Designing a minibinder for an archaeal purine NTP pyrophosphatase

The target was a non-canonical purine NTP pyrophosphatase from Archaea, possibly a single domain of the protein. Its site spanned helices and loops, combining aromatic and aliphatic side chains with charged residues.

Target sequence: MFHTGRTKIFLVTANKHKMEEMSRIMSEYGFHLEQKALDIPEPDLGTIENVAEHKARHAYEHLQVPVITEDTGVFFDAYNDFPGLFAKRVYLGIGFEGLLALIKAKENRSARFRTAVCYFDGKMAKVFSGELKGTLLDRLVSVAKDRLPYEKIFVPEGHEKALVDLPIEEKNRISHRSEATRKLAEWLLKNQG

Starting minibinder, 88 residues: MIRTEKNPEDYELADKLQDKLVAYFLLKLGDPNKGKERFKKIFGKFSFRSEELIKEGKSNKETKKELRKEYKKALEDIKKLIEEAKKQ

Computed backbone of the complex, before any changes:
């Protein structure tokens, strides 16, 4: 009889795609996440790691149970890592049209995603990060797919298709979020029993 | 602040104003490399001040008025940033 006596952990996100990706990975390690859609303001704390920890501490104050939070940035080499932490704000403010205009203005199309995940149980905050390098497109692909916006303009290193066009299993194998999540899951196994 | 428990309308306005600041900066400057660090400081101040205003617990009407006032301050700072960046 398999016993899963591990404490329930809330993944604090309103984003169903992040929940699906992280939940699948965590389940490989025997952990089951519950989604909690809390919208916590994100001050500019310099790094995605600091933002993830800030969100975890605030979420824990509200929920009083172990939480995982996540923050992702998209870093364009030609713009010295802008938009970075501002990626969502930039998309909401200028849309794909504005993003494509920024991309077309520079020859250097190199970029990377980074995700930081933070676990907080009221005693210890533990942060893990992951990265996915690739190239920006100067056109939008697979517009109709219900996927995260920046996935539609980014081709991962070693691939010819945009991240949005990769099967979920392949995305989970290579993504910045999956890398960070696997590190967290491995740490939990070693430190939670 | 967690929106699902307090003042969701005030947070919605703050978010829209933040989007407008980003859009103004990028559309008017064109190349964020020329001003992104100063923009981040101006934006951070607005974001932090917005959180404080919503936490004060005034009516939605009073809070929205103060949010728009802070937005105008931030927008003027961004205008100055852009003018200075274009002179360089």
């Amino acid at each position: 009889m398999f016993h899963t006596g591990r404490t329930k952990i809330f993944l604090v996100t309103a984003n169903k795609h992040k929940m699906e990706e992280m939940s699948r990975i965590m389940s490989e390690y025997g952990f089951h996440l519950e989604q909690k859609a809390l919208d916590i303001p994100e001050p500019d704390l310099g790094t995605i790691e600091n933002v993830a920890e800030h969100k975890a501490r605030h979420a824990y104050e509200h929920l009083q149970v172990p939480v995982i939070t996540e923050d992702t940035g998209v870093f364009f080499d030609a713009y010295n890592d802008f938009p970075g932490l501002f990626a969502k704000r930039v998309y909401l403010g200028i849309g794909f049209e504005g993003l494509l205009a920024l991309i077309k203005a520079k020859e250097n199309r190199s970029a990377r995603f980074r995700t930081a995940v933070c676990y907080f149980d009221g005693k210890m905050a533990k942060v893990f990060s992951g990265e996915l390098k690739g190239t920006l497109l100067d056109r939008l692909v697979s517009v109709a797919k219900d996927r995260l916006p920046y996935e539609k303009i980014f081709v991962p290193e070693g691939h010819e298709k945009a991240l949005v066009d990769l099967p979920i299993e392949e995305k989970n194998r290579i993504s910045h979020r999956s890398e960070a999540t696997r590190k967290l899951a491995e740490w939990l196994l070693k430190n939670q029993g | 602040m967690i929106r699902t428990e307090k003042n969701p309308e005030d947070y919605e306005l703050a978010d829209k104003l933040q989007d407008k600041l980003v859009a103004y900066f990028l559309l008017k400057l064109g190349d964020p490399n020329k001003g992104k660090e100063r923009f981040k400081k101006i934006f951070g101040k607005f974001s932090f001040r917005s959180e404080e205003l919503i936490k004060e617990g005034k009516s939605n009407k009073e809070t929205k008025k103060e949010l728009r006032k802070e937005y105008k301050k931030a927008l003027e700072d961004i205008k100055k940033l852009i003018e200075e960046a274009k002179k360089q």

All structures and binding outcomes here were computed predictions, and none came from an experiment. Each design added substitutions to the current lead, meaning the best binder so far, beginning with the starting sequence.

Design 1 changed M to V at position 1 and D to Y at position 15, and was predicted to bind far more weakly than the start. The binder's first residue went from brushing target D39, I40 and P41 to resting on target A37. In the first helix, tyrosine kept a backbone hydrogen bond with target R89 but could not replace aspartate's salt bridge, and binder Q18 also let go of that arginine. The poorer hold on R89 may explain the drop.

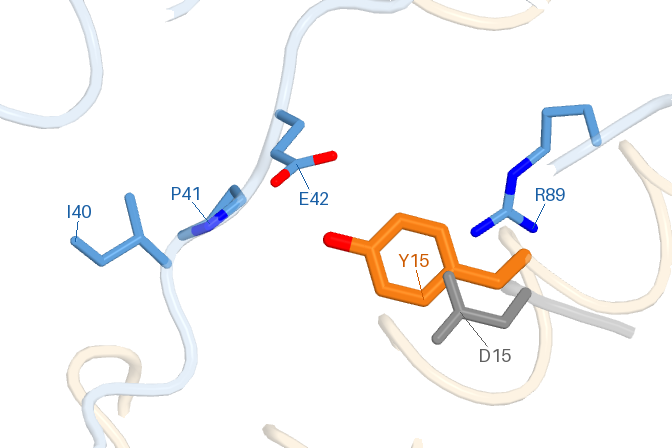
D to Y at position 15 near target P41 and R89, with the old side chain gray, the new one orange and target residues blue. Dashes in these pictures mark polar contacts in a single prediction; the discussion ignores those that don't recur across predictions.

Design 2 changed D to W at position 15 and K to V at position 36. Our model estimated that the pair greatly diminished binding. Tryptophan only grazed target D39 and R89, again giving up the salt bridge. In the second helix, valine still met target F82 but lost lysine's hydrogen bond to the backbone of target N80. Either lost polar contact could have mattered.

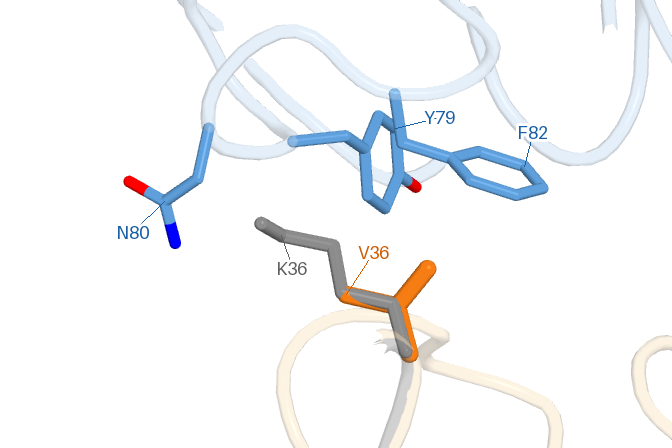
K to V at position 36, beside target Y79, N80 and F82.

Design 3 changed V to Y at position 22 and F to L at position 43, and the predicted grip loosened sharply. Binder V22 had nestled against target R89 and V90, and binder F43 against target F86. Tyrosine may have been too bulky for valine's place, but the variant could not be positioned reliably, so its contacts were unknown.

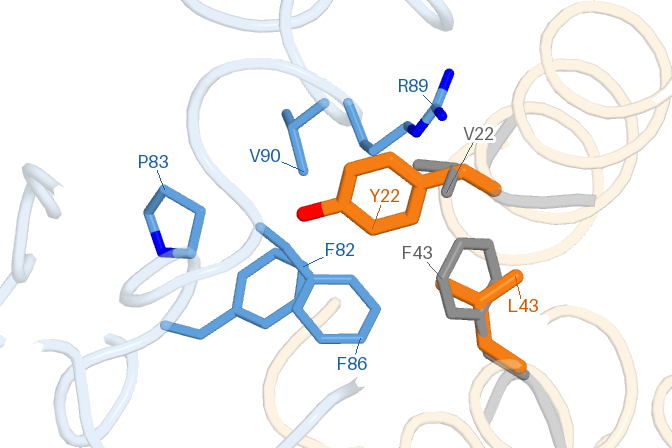
V to Y at position 22 and F to L at position 43, overlaid on the earlier pose near target F86, R89 and V90.

Design 4, with A to Y at position 23 and F to A at position 43, was expected to bind much more weakly than the current lead. No dependable arrangement emerged. Binder A23 had sat against target G93, where a ring might not fit, while alanine at 43 removed an aromatic partner for target F86.

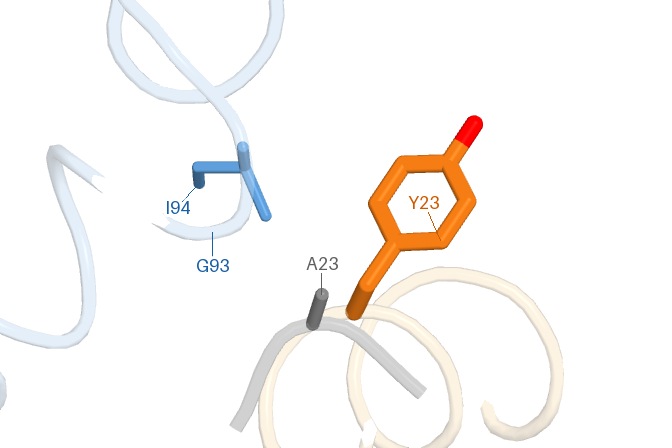
A to Y at position 23, facing target G93 and I94.

Design 5 changed I to N at position 2 and Q to E at position 18. By our model's estimate, binding fell steeply, and the binder's placement became uncertain. In its opening loop, I2 had touched target L38, I40 and H62, a largely greasy patch that probably suited asparagine poorly. Binder Q18 had hydrogen bonded to target R89, and a potentially attractive negative charge there did not save the pair.

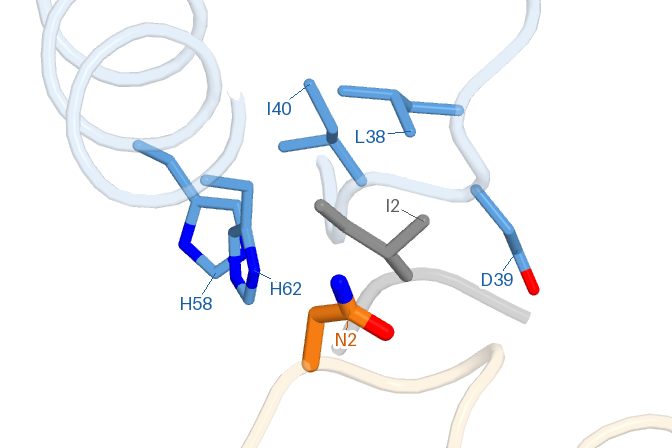
I to N at position 2, near target L38, I40 and H62.

Design 6 changed D to Y at position 15 and Q to F at position 18, and the modelled grip slackened greatly. Both original side chains had made polar contacts with target R89. Replacing them with rings plausibly dismantled that network, although the complex was too uncertain to show it.

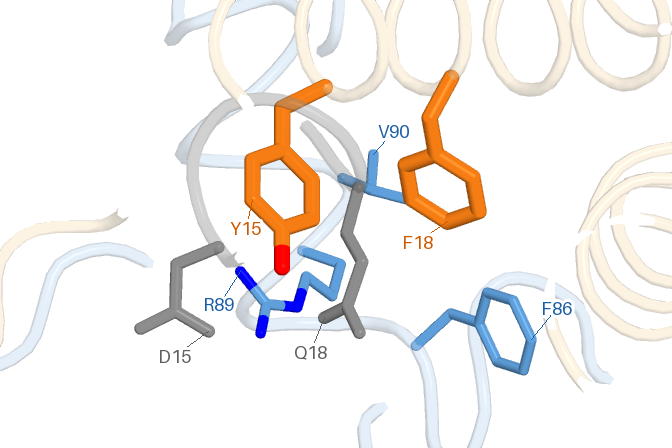
D to Y at position 15 and Q to F at position 18, overlaid on the earlier pose near target F86, R89 and V90.

Design 7, with M to Q at position 1 and I to V at position 2, was predicted to show far weaker binding. Binder M1 had only skimmed the target, whereas I2 lay against target L38, I40 and H62. The shorter valine may have covered that patch less well, but there was no trustworthy structure to check.

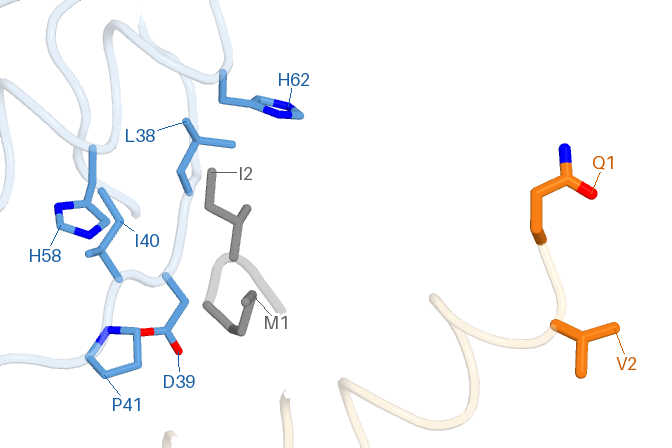
M to Q at position 1 and I to V at position 2, overlaid on the earlier pose near target L38, I40 and H62.

Design 8 changed I to L at position 2 and E to L at position 5, which our model estimated to reduce binding heavily. Binder L2 kept target L38 but left I40 and H62 for target K36. Binder position 5, previously without a steady partner, settled on target D39. The opening loop seemed to have slid out of its seat.

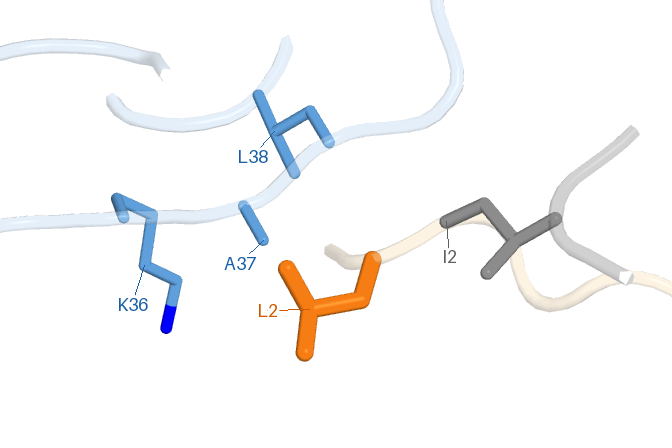
I to L at position 2 near target K36, A37 and L38, with the old binder overlaid on the new pose.

Design 9 changed A to L at position 23 and K to M at position 40, and the computed grip became much looser. The original residues had contacted target G93 and F86, respectively. Crowding at the glycine was again plausible, though where this variant sat remained unresolved.

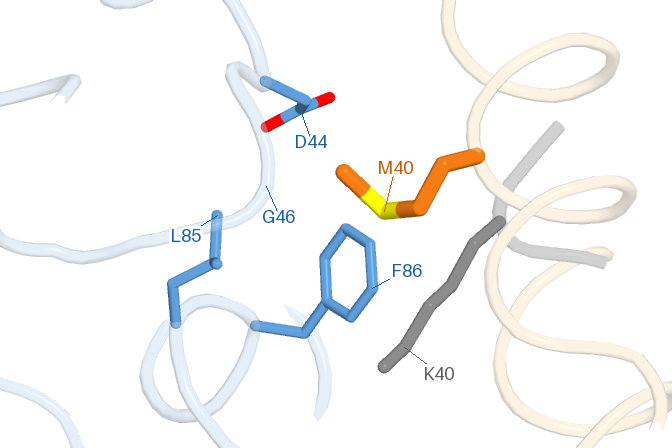
K to M at position 40, near target D44, L85 and F86.

Design 10, with D to N at position 19 and A to G at position 23, was predicted to bind more strongly than the start. Asparagine traded a salt bridge with target R89 for a hydrogen bond and stayed against target L92. Glycine made only glancing contact with target G93 and I94. Removing the methyl group may have eased a tight fit, consistent with the results for tyrosine and leucine there, but neither substitution was tested alone. Both entered the current lead.

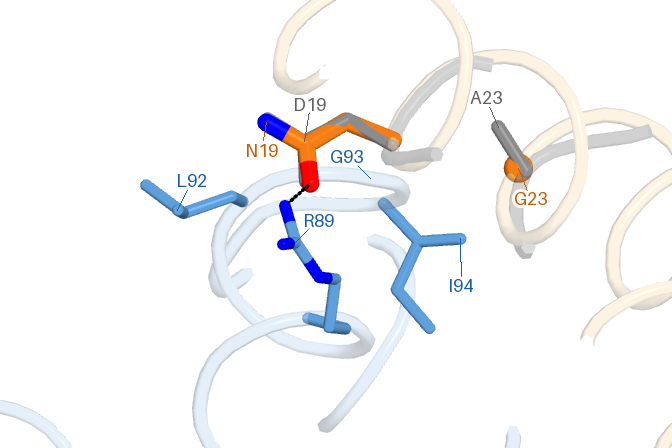
D to N at position 19 and A to G at position 23, alongside target R89, L92, G93 and I94.

Design 11 changed K to S at position 40 and E to T at position 51. Our model put its binding far below the current lead's. These shorter side chains in the second helix scarcely reached target F86 and P41, their respective former partners. Binder F39 also lost target F86, and the opening loop lost contacts, suggesting that the longer residues helped seat the whole binder.

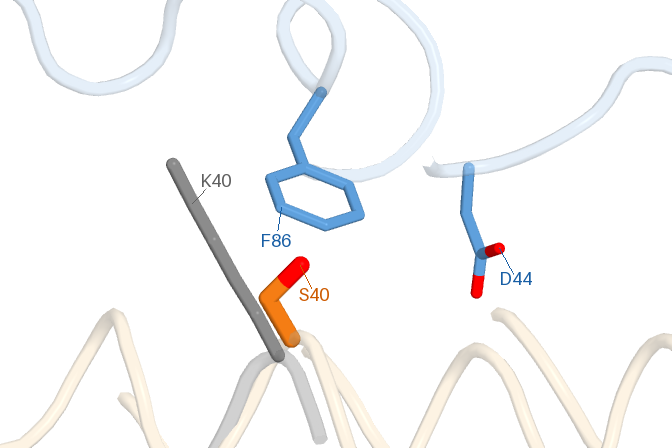
K to S at position 40, near target D44 and F86.

Design 12 changed K to Q at position 36 and F to H at position 43, and the predicted grip tightened. Glutamine stayed against target F82 while hydrogen bonding to the backbone of target Y79 instead of N80. Histidine kept a ring, now more polar, against target F86. Binder R3 lost its salt bridge to target D39, so the contacts did not clearly explain the gain. Both substitutions were carried forward.

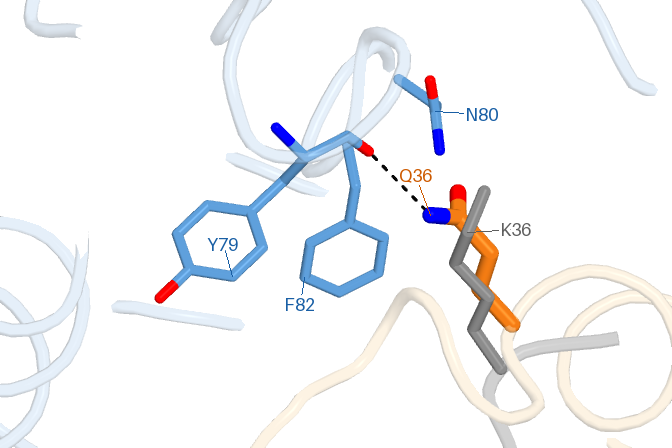
K to Q at position 36, beside target Y79, N80 and F82.

Design 13, with I to L at position 2 and E to P at position 5, was expected to bind on par with the current lead. Binder I2 by then touched only target I40 and H62, and leucine added L38. Proline, like the glutamate it replaced, had no lasting target contact. Neither substitution was kept.

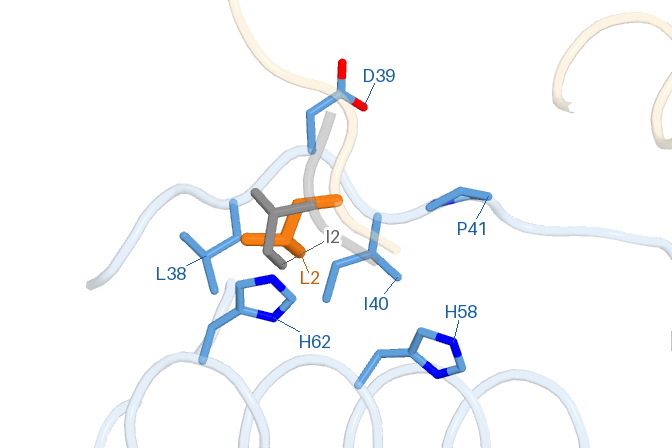
I to L at position 2, among target L38, I40 and H62.

Design 14 changed I to L at position 2 and L to F at position 26. Our model estimated a large loss of binding. Binder L2 gained target L38 but lost I40. In the first helix, phenylalanine retained target F82 and V90 but lost I94, and the salt bridge between binder D31 and target K106 disappeared. The rigid ring may have fitted this hydrophobic patch less well than leucine.

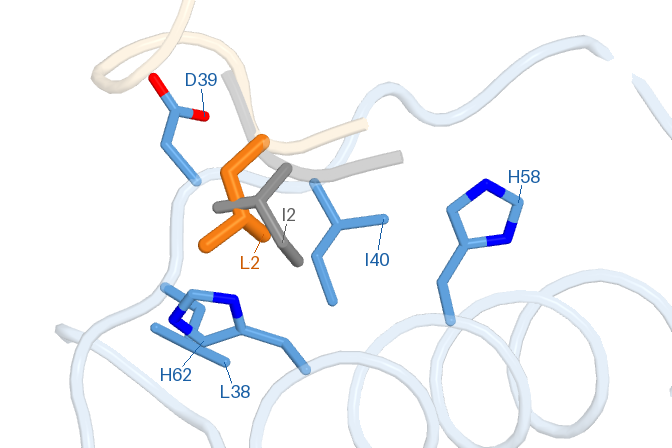
I to L at position 2, near target L38, I40, H58 and H62.

Design 15 changed Q to G at position 36 and H to W at position 43, and the modelled grip weakened drastically. Glycine gave up both the hydrogen bond to target Y79 and the contact with F82, and may have destabilized its helix. Tryptophan kept target F86 and reached R89, though its bulk could have carried a cost too.

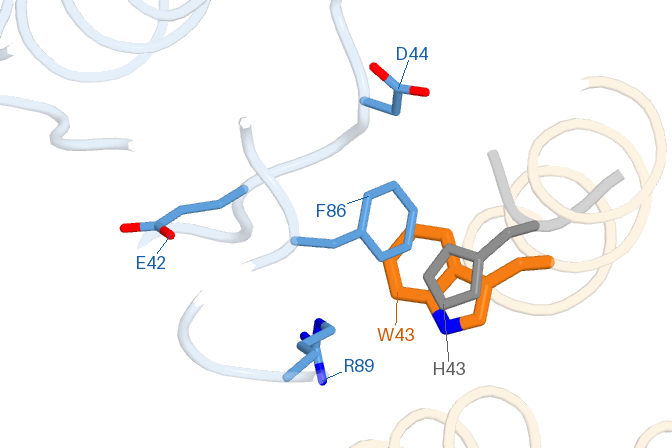
H to W at position 43, near target D44, F86 and R89.

Design 16, with I to L at position 2 and P to R at position 8, was predicted to bind more strongly than the current lead, and replaced it. Leucine added target L38 while retaining I40 and H62. Neither residue at binder position 8, in the first helix, steadily touched the target. Elsewhere, binder R3 regained its salt bridge to target D39, binder H43 and G44 engaged target D44, and binder E51 left target P41. Leucine had made the same contacts in design 13 without a gain, so an indirect contribution from arginine was possible but unproven.

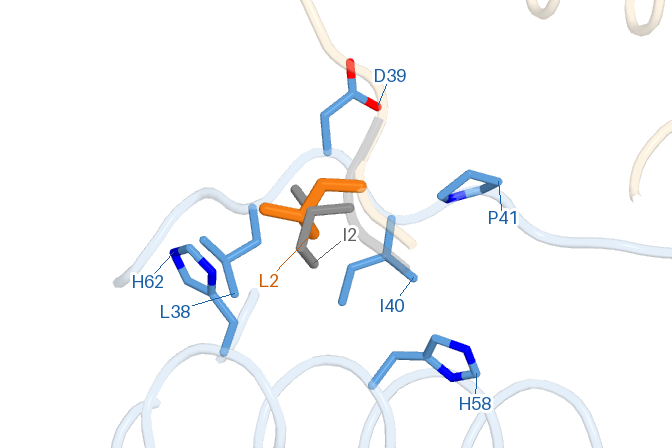
I to L at position 2, beside target L38, D39, I40 and H62.

Design 16 was the best overall, with a confidently modelled interface and far stronger predicted binding than the start. Its six new residues were L2, R8, N19, G23, Q36 and H43.

Final sequence: MLRTEKNREDYELADKLQNKLVGYFLLKLGDPNKGQERFKKIHGKFSFRSEELIKEGKSNKETKKELRKEYKKALEDIKKLIEEAKKQ

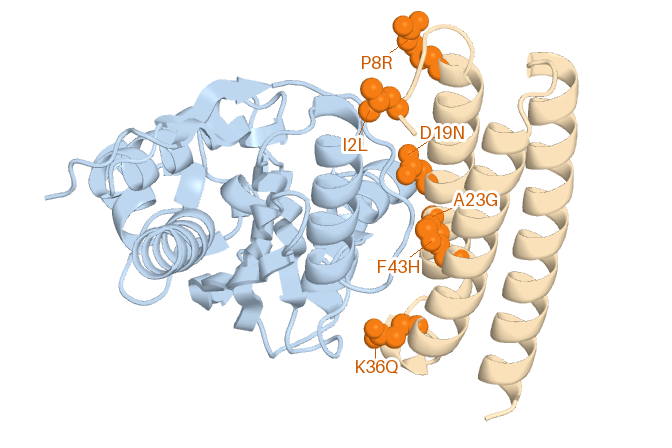
The final complex, with the target pale blue, the binder pale orange and side chains that differ from the start as orange spheres.

Since every substitution came in a pair, the lessons for single positions were inferences. The predictions favored a branched hydrophobic residue at binder position 2, seated on target L38, I40 and H62, and polar partners for target R89 at binder positions 15, 18 and 19. They favored aliphatic side chains at 22 and 26 against target V90 and its neighbors, with as little bulk as possible at 23, opposite target G93.

In the binder's second helix, they favored a residue at 36 able to hydrogen bond to the target backbone while touching target F82, plus a long side chain at 40 and a modest ring at 43 against target F86. They disfavored designs with aromatics at binder positions 15, 18, 22, 23 or 26, and those that cut back the side chains at 36, 40 or 43 to small or aliphatic ones.